Q: How can a small binder cover exposed hydrophobic side chains while accommodating the polar groups around them? That is the problem at this site on a tyrosine specific protein phosphatases domain-containing protein from Agaricomycetes.

The target is: MKAEWERWEQVTKYITPGHKLYRASAPNYNEGEGDHSQKLTATAVKFLTDRGVDSIISFNQYPYKDDEKKLLDAAKISYLHLPVKDFTAPTLAQLKSAIIFFTGPKQHATLVHCGYGHGRTGTGVTALQLNATKGVNPPESEWKSQNHVEKPEQEAVLRALRDSLRG

The starting 69-residue minibinder is: QFNFEANEEYLVTLAKAMGFDPNKDYSEEELLEIAKKFAENAHGISIKELLALLKQAQKVAKKKRKKKQ

Folding the sequences together gives this model.
């Protein structure tokens, strides 16, 4: 049976104490159809609530539809949509927004996803880790190997964030 | 530098994450305190930027309350 959240993983290294971070694909993602294929269902939402997820940061190019947003609202899951075209980088402002949202005192367990769950998601995950470690970790050598950061422009925005954090 | 062309829902969502209550009217000093406390863990974002976000979110929240009455 296919899981509704592919590449589901808890990120445990370099995370703000007391906060859980998960990463995955968009829900019901179809690789042949790309970002448009995301489909948030009641079953996908139950999967999140069973794990205590109370917030989502999405880098999918497209937002959830209104009926999907209603499912999140009914489950009391906060939703931040930071649209990024596949194979491109979040902006520095979008990464800062992810940090603000993730750092919120009422956010206890957050899912970060995009379409496939690698490059854009990994960039977001890395940004959260860099904030938690004031730009010290993860080292750039781990961005691709540990977090699946994919593109030079994704690395460039992460360097900009890291440099601002280190002062 | 922290430039959002975000819709009004986006601003309120971020402010709520910071502990902002969209149904409460805050003084500037109260918003500054929220920003200062939040900046302790949001290291790459200045207190000035956080305060500006909160002020904008409050303006939006007040506007929405008036339209919904």
């Amino acid at each position: 049976m296919k899981a509704e959240w592919e590449r589901w993983e808890q990120v445990t290294k370099y995370i703000t104490p007391g906060h859980k971070l998960y990463r995955a694909s968009a829900p019901n993602y179809n690789e042949g159809e790309g970002d448009h294929s995301q489909k948030l269902t009641a079953t996908a939402v139950k999967f999140l609530t069973d794990r205590g997820v109370d917030s989502i940061i999405s880098f999918n190019q497209y937002p959830y539809k209104d009926d999907e947003k209603k499912l999140l609202d009914a489950a009391k899951i906060s939703y931040l949509h930071l649209p990024v075209k596949d194979f491109t980088a979040p902006t520095l402002a979008q990464l800062k927004s992810a940090i603000i949202f993730f750092t919120g005192p009422k956010q206890h367990a957050t899912l970060v996803h995009c379409g496939y769950g690698h490059g854009r998601t990994g960039t977001g995950v890395t940004a959260l880790q860099l904030n938690a470690t004031k730009g010290v970790n993860p080292p750039e050598s781990e961005w691709k190997s540990q977090n699946h950061v994919e593109k030079p422009e994704q690395e460039a925005v992460l360097r900009a964030l890291r440099d601002s954090l280190r002062g | 530098q922290f430039n959002f062309e975000a819709n009004e829902e986006y601003l309120v969502t971020l402010a709520k994450a910071m502990g902002f209550d969209p149904n409460k009217d805050y003084s500037e000093e109260e918003l500054l305190e929220i920003a200062k406390k939040f900046a302790e863990n949001a290291h790459g974002i200045s207190i000035k930027e956080l305060l500006a976000l909160l002020k904008q979110a409050q303006k939006v929240a007040k506007k929405k309350r008036k339209k919904k009455q």

A: The site centres on a target helix bearing Ile100 and Phe101, flanked by a strand, loops and another helix bearing Asn131. All structures and binding outcomes here come from computation, not measurement. Each variant mutates the binder and is compared with the working design, the best so far.

Q: Binder Glu33, in helix 2, makes no lasting target contact. How would binding shift with E33A?

A: It would probably not shift, so the working design stays. Alanine makes no contact either.

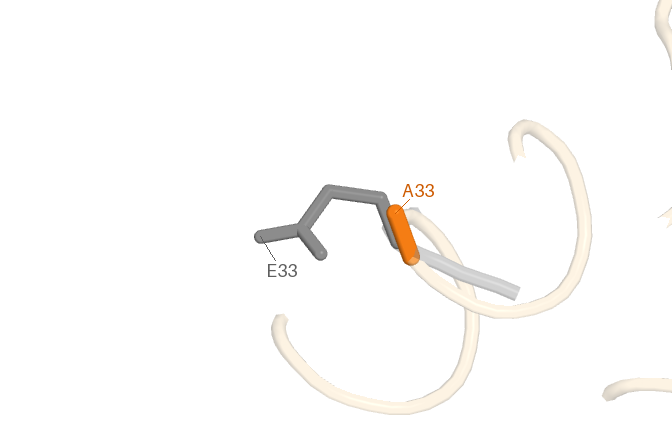
E33A, with no target residue near enough to draw; close-ups show old side chains in gray, new ones in orange and target residues in blue. Each close-up shows one of several predicted models, with close polar atoms joined by dashes; the discussion ignores those that don't recur across predictions.

Q: What is expected of F4Y+L14F+A17I? Binder Phe4 grazes target Ser97, while in helix 1 Leu14 rests on Leu80, Ser97 and Ile100, and Ala17 on Phe101.

A: Probably diminished binding. Phe14 keeps the same partners and Ile17 adds Ile100, but binder Thr13 and Met18 lose their contacts, as does position 4. The extra bulk may displace helix 1.

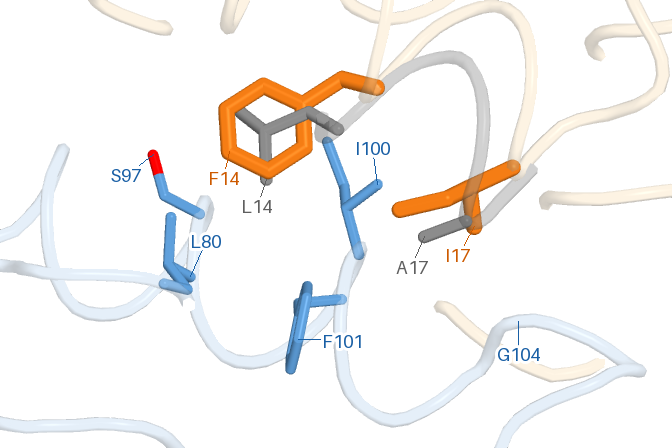
L14F and A17I beside target Leu80, Ser97, Ile100 and Phe101.

Q: Binder Asn41 hydrogen-bonds through its backbone to target Asn131, which loop residues Ala42 and Gly44 skim. Tell me whether N41S+A42G+G44P affects binding.

A: It seems to: predicted binding weakens sharply. No reliable binding arrangement emerges. Glycine loosens a backbone and proline constrains it, so the turn may lose its shape.

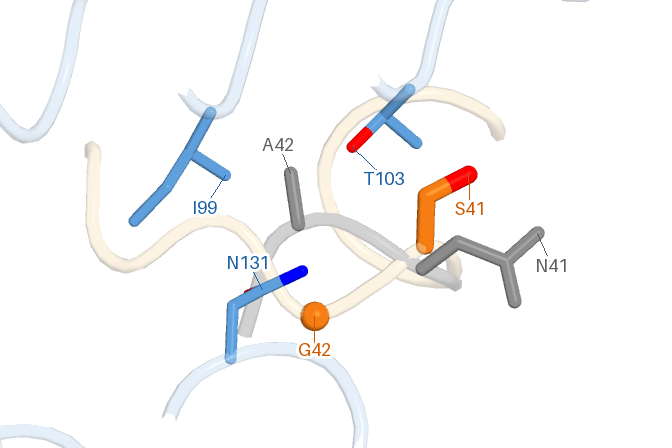
N41S and A42G, overlaid on the working design's pose, near target Ile99, Thr103 and Asn131.

Q: Binder Gly44 lightly touches target Lys96, Asn131, Ser164 and Leu165. Does G44Q alone bring stronger binding?

A: No, modelled binding weakens. Glutamine lies against Ser164 and Leu165 and hydrogen-bonds to the Ser164 backbone, but confining a long polar side chain here may cost more than it returns.

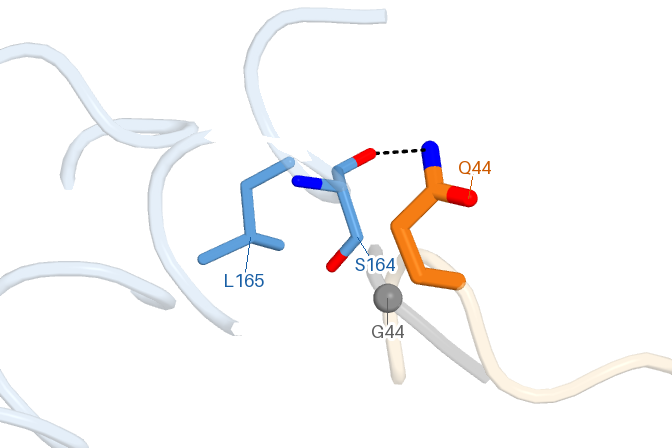
G44Q with target Ser164 and Leu165.

Q: In the binder's loop, His43 contacts target Lys134 and makes a backbone hydrogen bond to Asn131, and Ile45 covers Lys96 and Ile100. Lys59 has no steady partner. How would binding shift with H43P+I45V+K59A?

A: It would probably strengthen, and this becomes the working design. Pro43 sits on Asn131 and Leu165, Val45 adds Ile99, and Ala59 stays uninvolved. Binder Gly44 takes over the bond to Asn131, and Glu49 meets Lys96. Proline may stabilise the turn, though no mutation is tested alone.

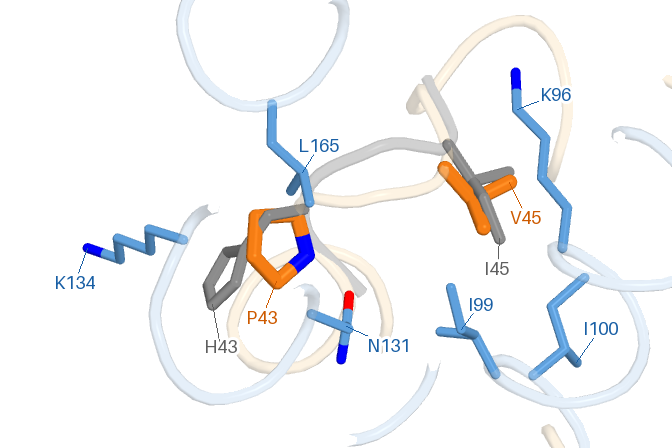
H43P and I45V among target Lys96, Ile99, Ile100, Asn131 and Leu165.

Q: Binder Phe38, in helix 2, lies over target Ile100, Thr103 and Gly104. What is the expected outcome of F38Y?

A: Probably diminished binding. Tyrosine keeps those contacts and hydrogen-bonds to Thr103 and the Ile100 and Gly104 backbones. The contacts don't explain the loss; perhaps the hydroxyl on a rigid ring is a tight fit.

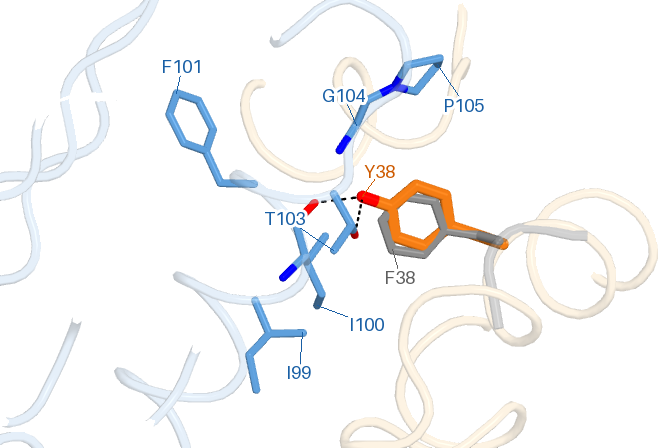
F38Y against target Ile100, Thr103 and Gly104.

Q: Binder Ala42 skims target Ile99, Thr103 and Asn131, Pro43 rests on Asn131 and Leu165, and Glu49 forms a salt bridge with Lys96. Tell me whether A42S+P43K+E49L affects binding.

A: It seems to: computed binding falls steeply. Ser42 and Lys43 only brush the target, and Leu49 cannot keep the salt bridge. Binder Gly44 loses its bond to Asn131 and Val45 some packing, suggesting a dislodged loop.

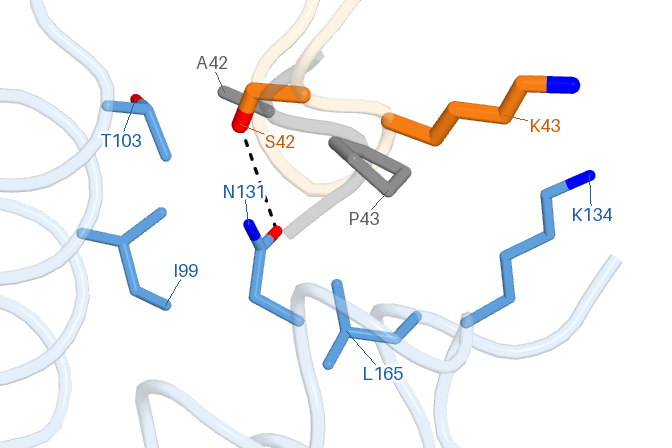
A42S and P43K near target Ile99, Thr103, Asn131 and Leu165.

Q: Does Q1R+A17S+P43L strengthen binding? Binder Gln1 has no regular contact, Ala17 meets target Phe101, and Pro43 meets Asn131 and Leu165.

A: No, predicted binding is much weaker. Arg1 stays free and Ser17 still meets Phe101. Leu43 bonds to Asn131 through its backbone but trades Leu165 for Lys134. Losing proline's rigidity or putting a hydroxyl against Phe101 could be responsible.

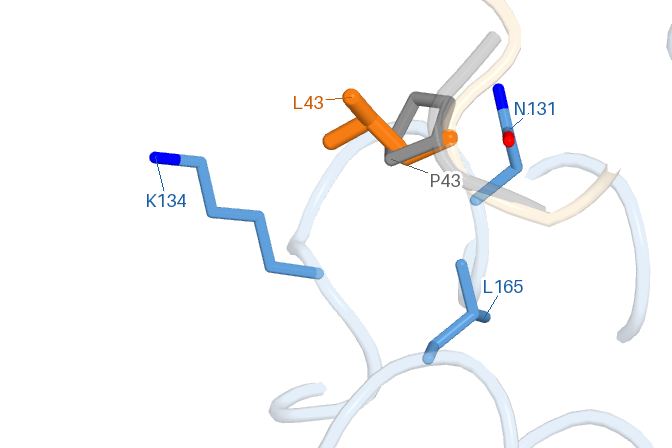
P43L with target Asn131, Lys134 and Leu165.

Q: Binder Tyr10 leans on target Leu80, Phe38 covers Ile100, Thr103 and Gly104, and Asn41 has its backbone bond to Asn131. How would binding shift with Y10Q+F38Q+N41R?

A: It would probably strengthen, and all three are carried forward. Gln10 hydrogen-bonds to the His81 backbone, and Gln38 to Thr103 and the Ile100 backbone. Arg41 keeps Asn131, lies along Thr103 and Pro105, and bonds to the Thr103 backbone. Flexible polar side chains may suit this rim, though their separate contributions are unknown.

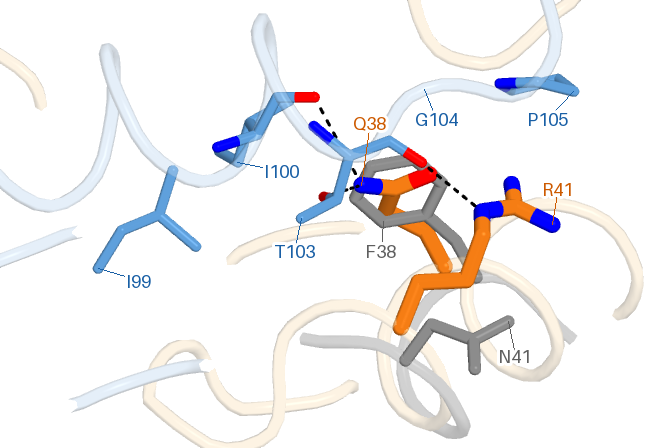
F38Q and N41R beside target Ile100, Thr103 and Pro105.

Q: Binder Thr13 and Ala17 share target Phe101, and Arg41 engages Thr103, Pro105 and Asn131. What is the expected outcome of T13Y+A17Y+R41Q?

A: Probably diminished binding. Tyr13 shifts to target Tyr79, and Tyr17 adds Ser78 and Gln107, each making a hydrogen bond. Gln41 loses Pro105 and the bond to Thr103, which may outweigh those gains, or the rings may crowd helix 1.

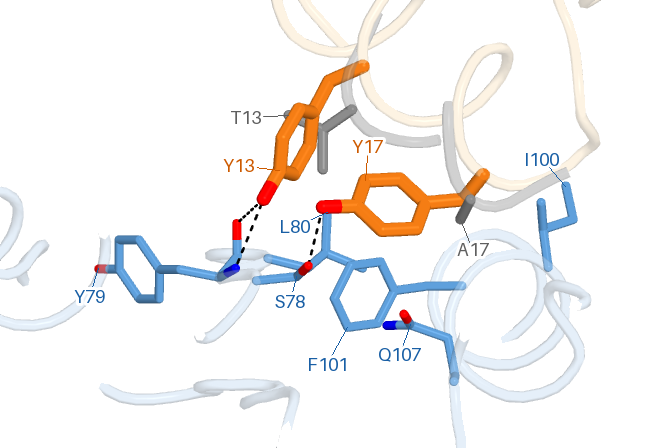
T13Y and A17Y near target Ser78, Tyr79, Phe101 and Gln107.

Q: Binder Phe2 touches target Ala93 and Lys96, Phe4 covers Lys96 and Ile100, and Ala42 has only glancing contacts. Tell me whether F2N+F4V+A42L affects binding.

A: It seems to: modelled binding weakens. Leu42 settles against Ile99, Ile100 and Thr103, but Asn2 and Val4 lose hold, and binder Arg41 leaves Pro105. Removing both rings probably sacrifices useful hydrophobic cover.

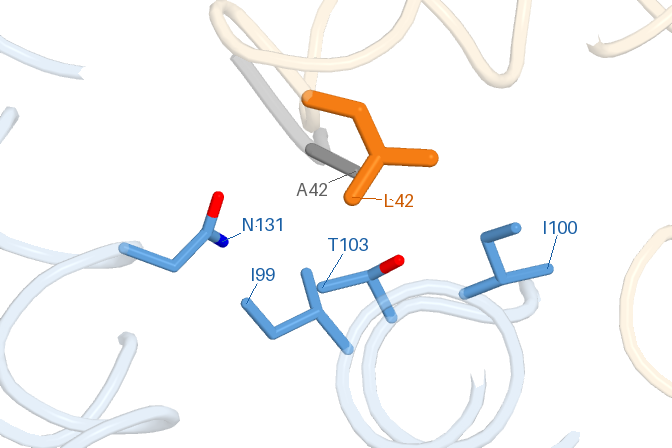
A42L with target Ile99, Ile100 and Thr103.

Q: Binder Glu5 grazes target Thr91, Leu14 sits on Leu80, Ser97 and Ile100, and Arg41 spans Thr103, Pro105 and Asn131. Does E5Q+L14Y+R41K bring stronger binding?

A: No, a large drop is predicted. Gln5 has no lasting contact, and Tyr14 hydrogen-bonds to Ser97 but leaves Ile100. Lys41 loses Pro105 and the bond to Thr103, suggesting that charge alone cannot replace arginine's reach.

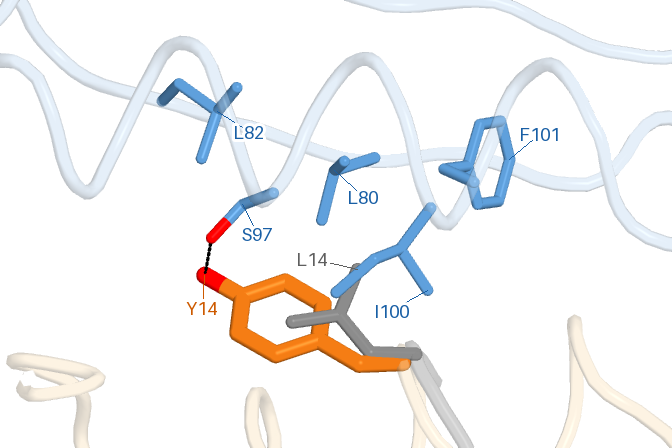
L14Y among target Leu80, Ser97 and Ile100.

Q: Binder Phe2 touches target Ala93 and Lys96, Gly19 brushes Pro105, and Gln38 bonds to Ile100 and Thr103. How would binding shift with F2Y+G19A+Q38S?

A: It would probably not shift, so nothing is carried forward. Tyr2 and Ser38 lose those contacts, Ala19 still brushes Pro105, and binder Glu49 regains packing with Lys96. Neither Phe2 nor Gln38 appears indispensable.

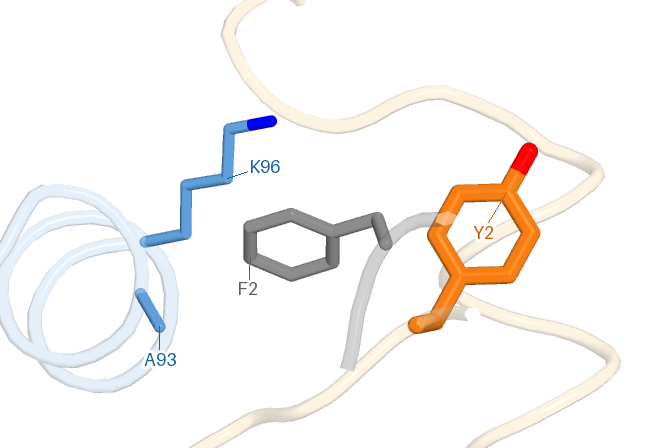
F2Y near target Ala93 and Lys96.

Q: What is expected of N3M+A17D+Q38L? Binder Asn3 skims target Ala93, Ala17 faces Phe101, and Gln38 bonds to Ile100 and Thr103.

A: Probably greatly diminished binding. The model finds no dependable placement for the binder. A charge buried against Phe101 is a plausible cause, though the other mutations may contribute.

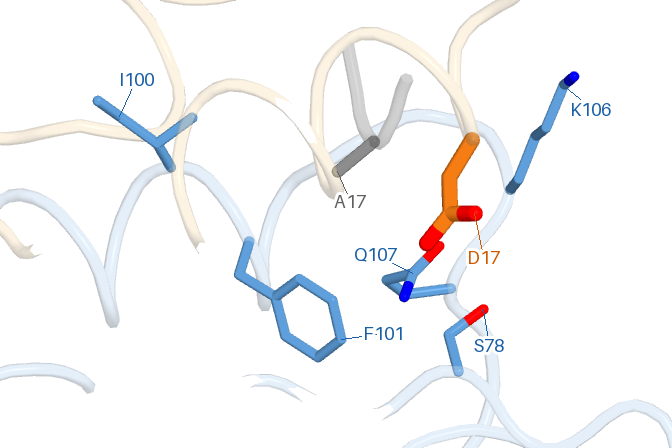
A17D, overlaid on the working design's pose, near target Ser78, Ile100 and Phe101.

Q: Binder Leu14 contacts target Leu80, Ser97 and Ile100, Lys16 grazes Lys106, and Met18 covers Ile100. Tell me whether L14F+K16R+M18N affects binding.

A: It seems to: predicted binding weakens greatly. Phe14 and Arg16 keep the same partners, but Asn18 hardly reaches Ile100. Binder Thr13 again leaves Phe101, as with the earlier Phe14 variant, hinting at crowding on top of lost hydrophobic cover.

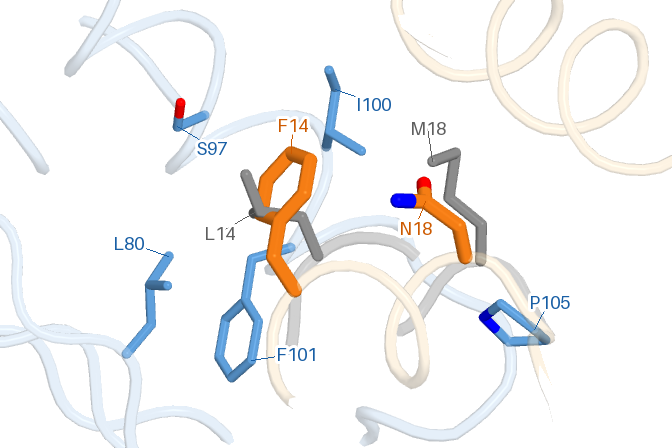
L14F and M18N beside target Leu80, Ile100, Phe101 and Pro105.

Q: Binder Gly44 makes a backbone hydrogen bond to target Asn131. Does G44A bring stronger binding?

A: Yes, stronger binding is predicted, and this becomes the working design. Alanine keeps the bond and nestles against Asn131 and Leu165, while binder Leu14 gains Phe101. A methyl group seems to fill a small gap that glutamine, in an earlier design, may have overfilled.

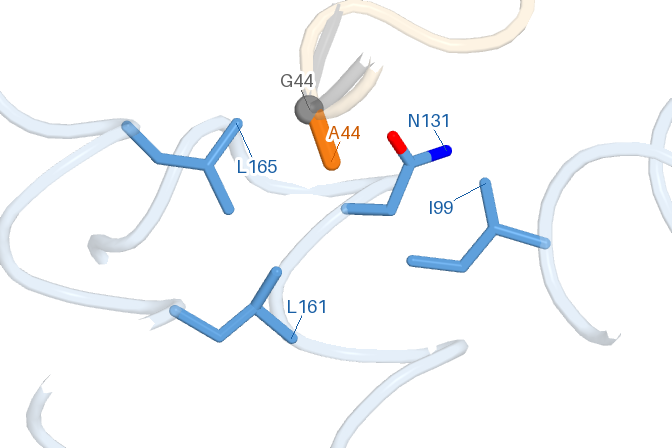
G44A with target Asn131, Leu161 and Leu165.

Q: Binder Lys36, in helix 2, has no consistent target contact. How would binding shift with K36R?

A: It would probably not shift, and the working design stands. Arginine keeps the charge and likewise finds no partner.

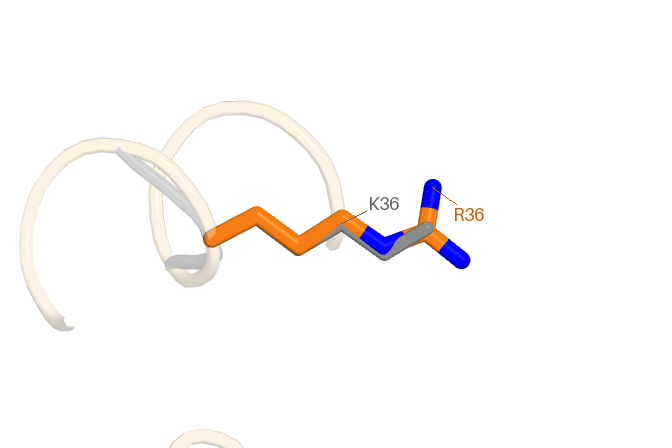
K36R, with no target residue near enough to draw.

Q: Which design is best overall?

A: The one carrying Y10Q+F38Q+N41R+H43P+G44A+I45V+K59A. Its interface is modelled with confidence, and it is predicted to bind far better than the starting design.

Its sequence is: QFNFEANEEQLVTLAKAMGFDPNKDYSEEELLEIAKKQAERAPAVSIKELLALLKQAQAVAKKKRKKKQ

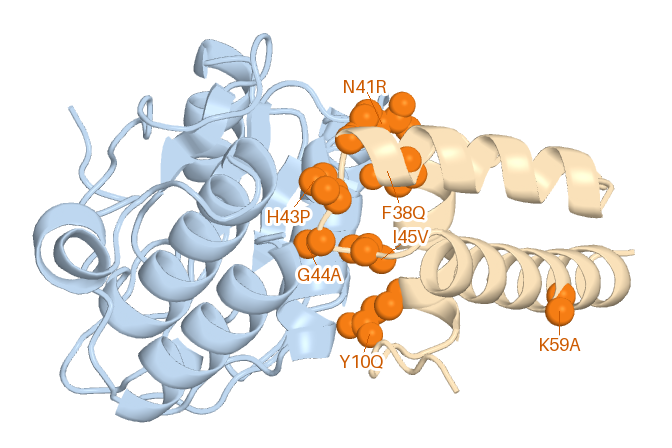
The final complex, with the target pale blue, the binder pale orange and side chains that differ from the start as orange spheres.

Q: What does this target want from a binder?

A: The predictions favor hydrophobic cover over target Ile100 and Phe101, supplied by binder Phe4, Thr13, Leu14, Ala17, Met18, Val45 and Leu50. At the rim they favor polar partners: binder Gln10 for the target's His81 backbone, a long Arg41 for Thr103 and Pro105, and Glu49 for Lys96. Binder position 38 seems to accept glutamine or serine. Against target Asn131 and Leu165, they favor a compact binder turn of Pro43 and Ala44 that keeps a backbone hydrogen bond.

They disfavor tyrosine at binder position 38 and glutamine at 44, despite the added hydrogen bonds. On evidence from combined mutations only, they also disfavor aromatic rings at 14, larger or polar residues at 17, and replacing Arg41 or Pro43.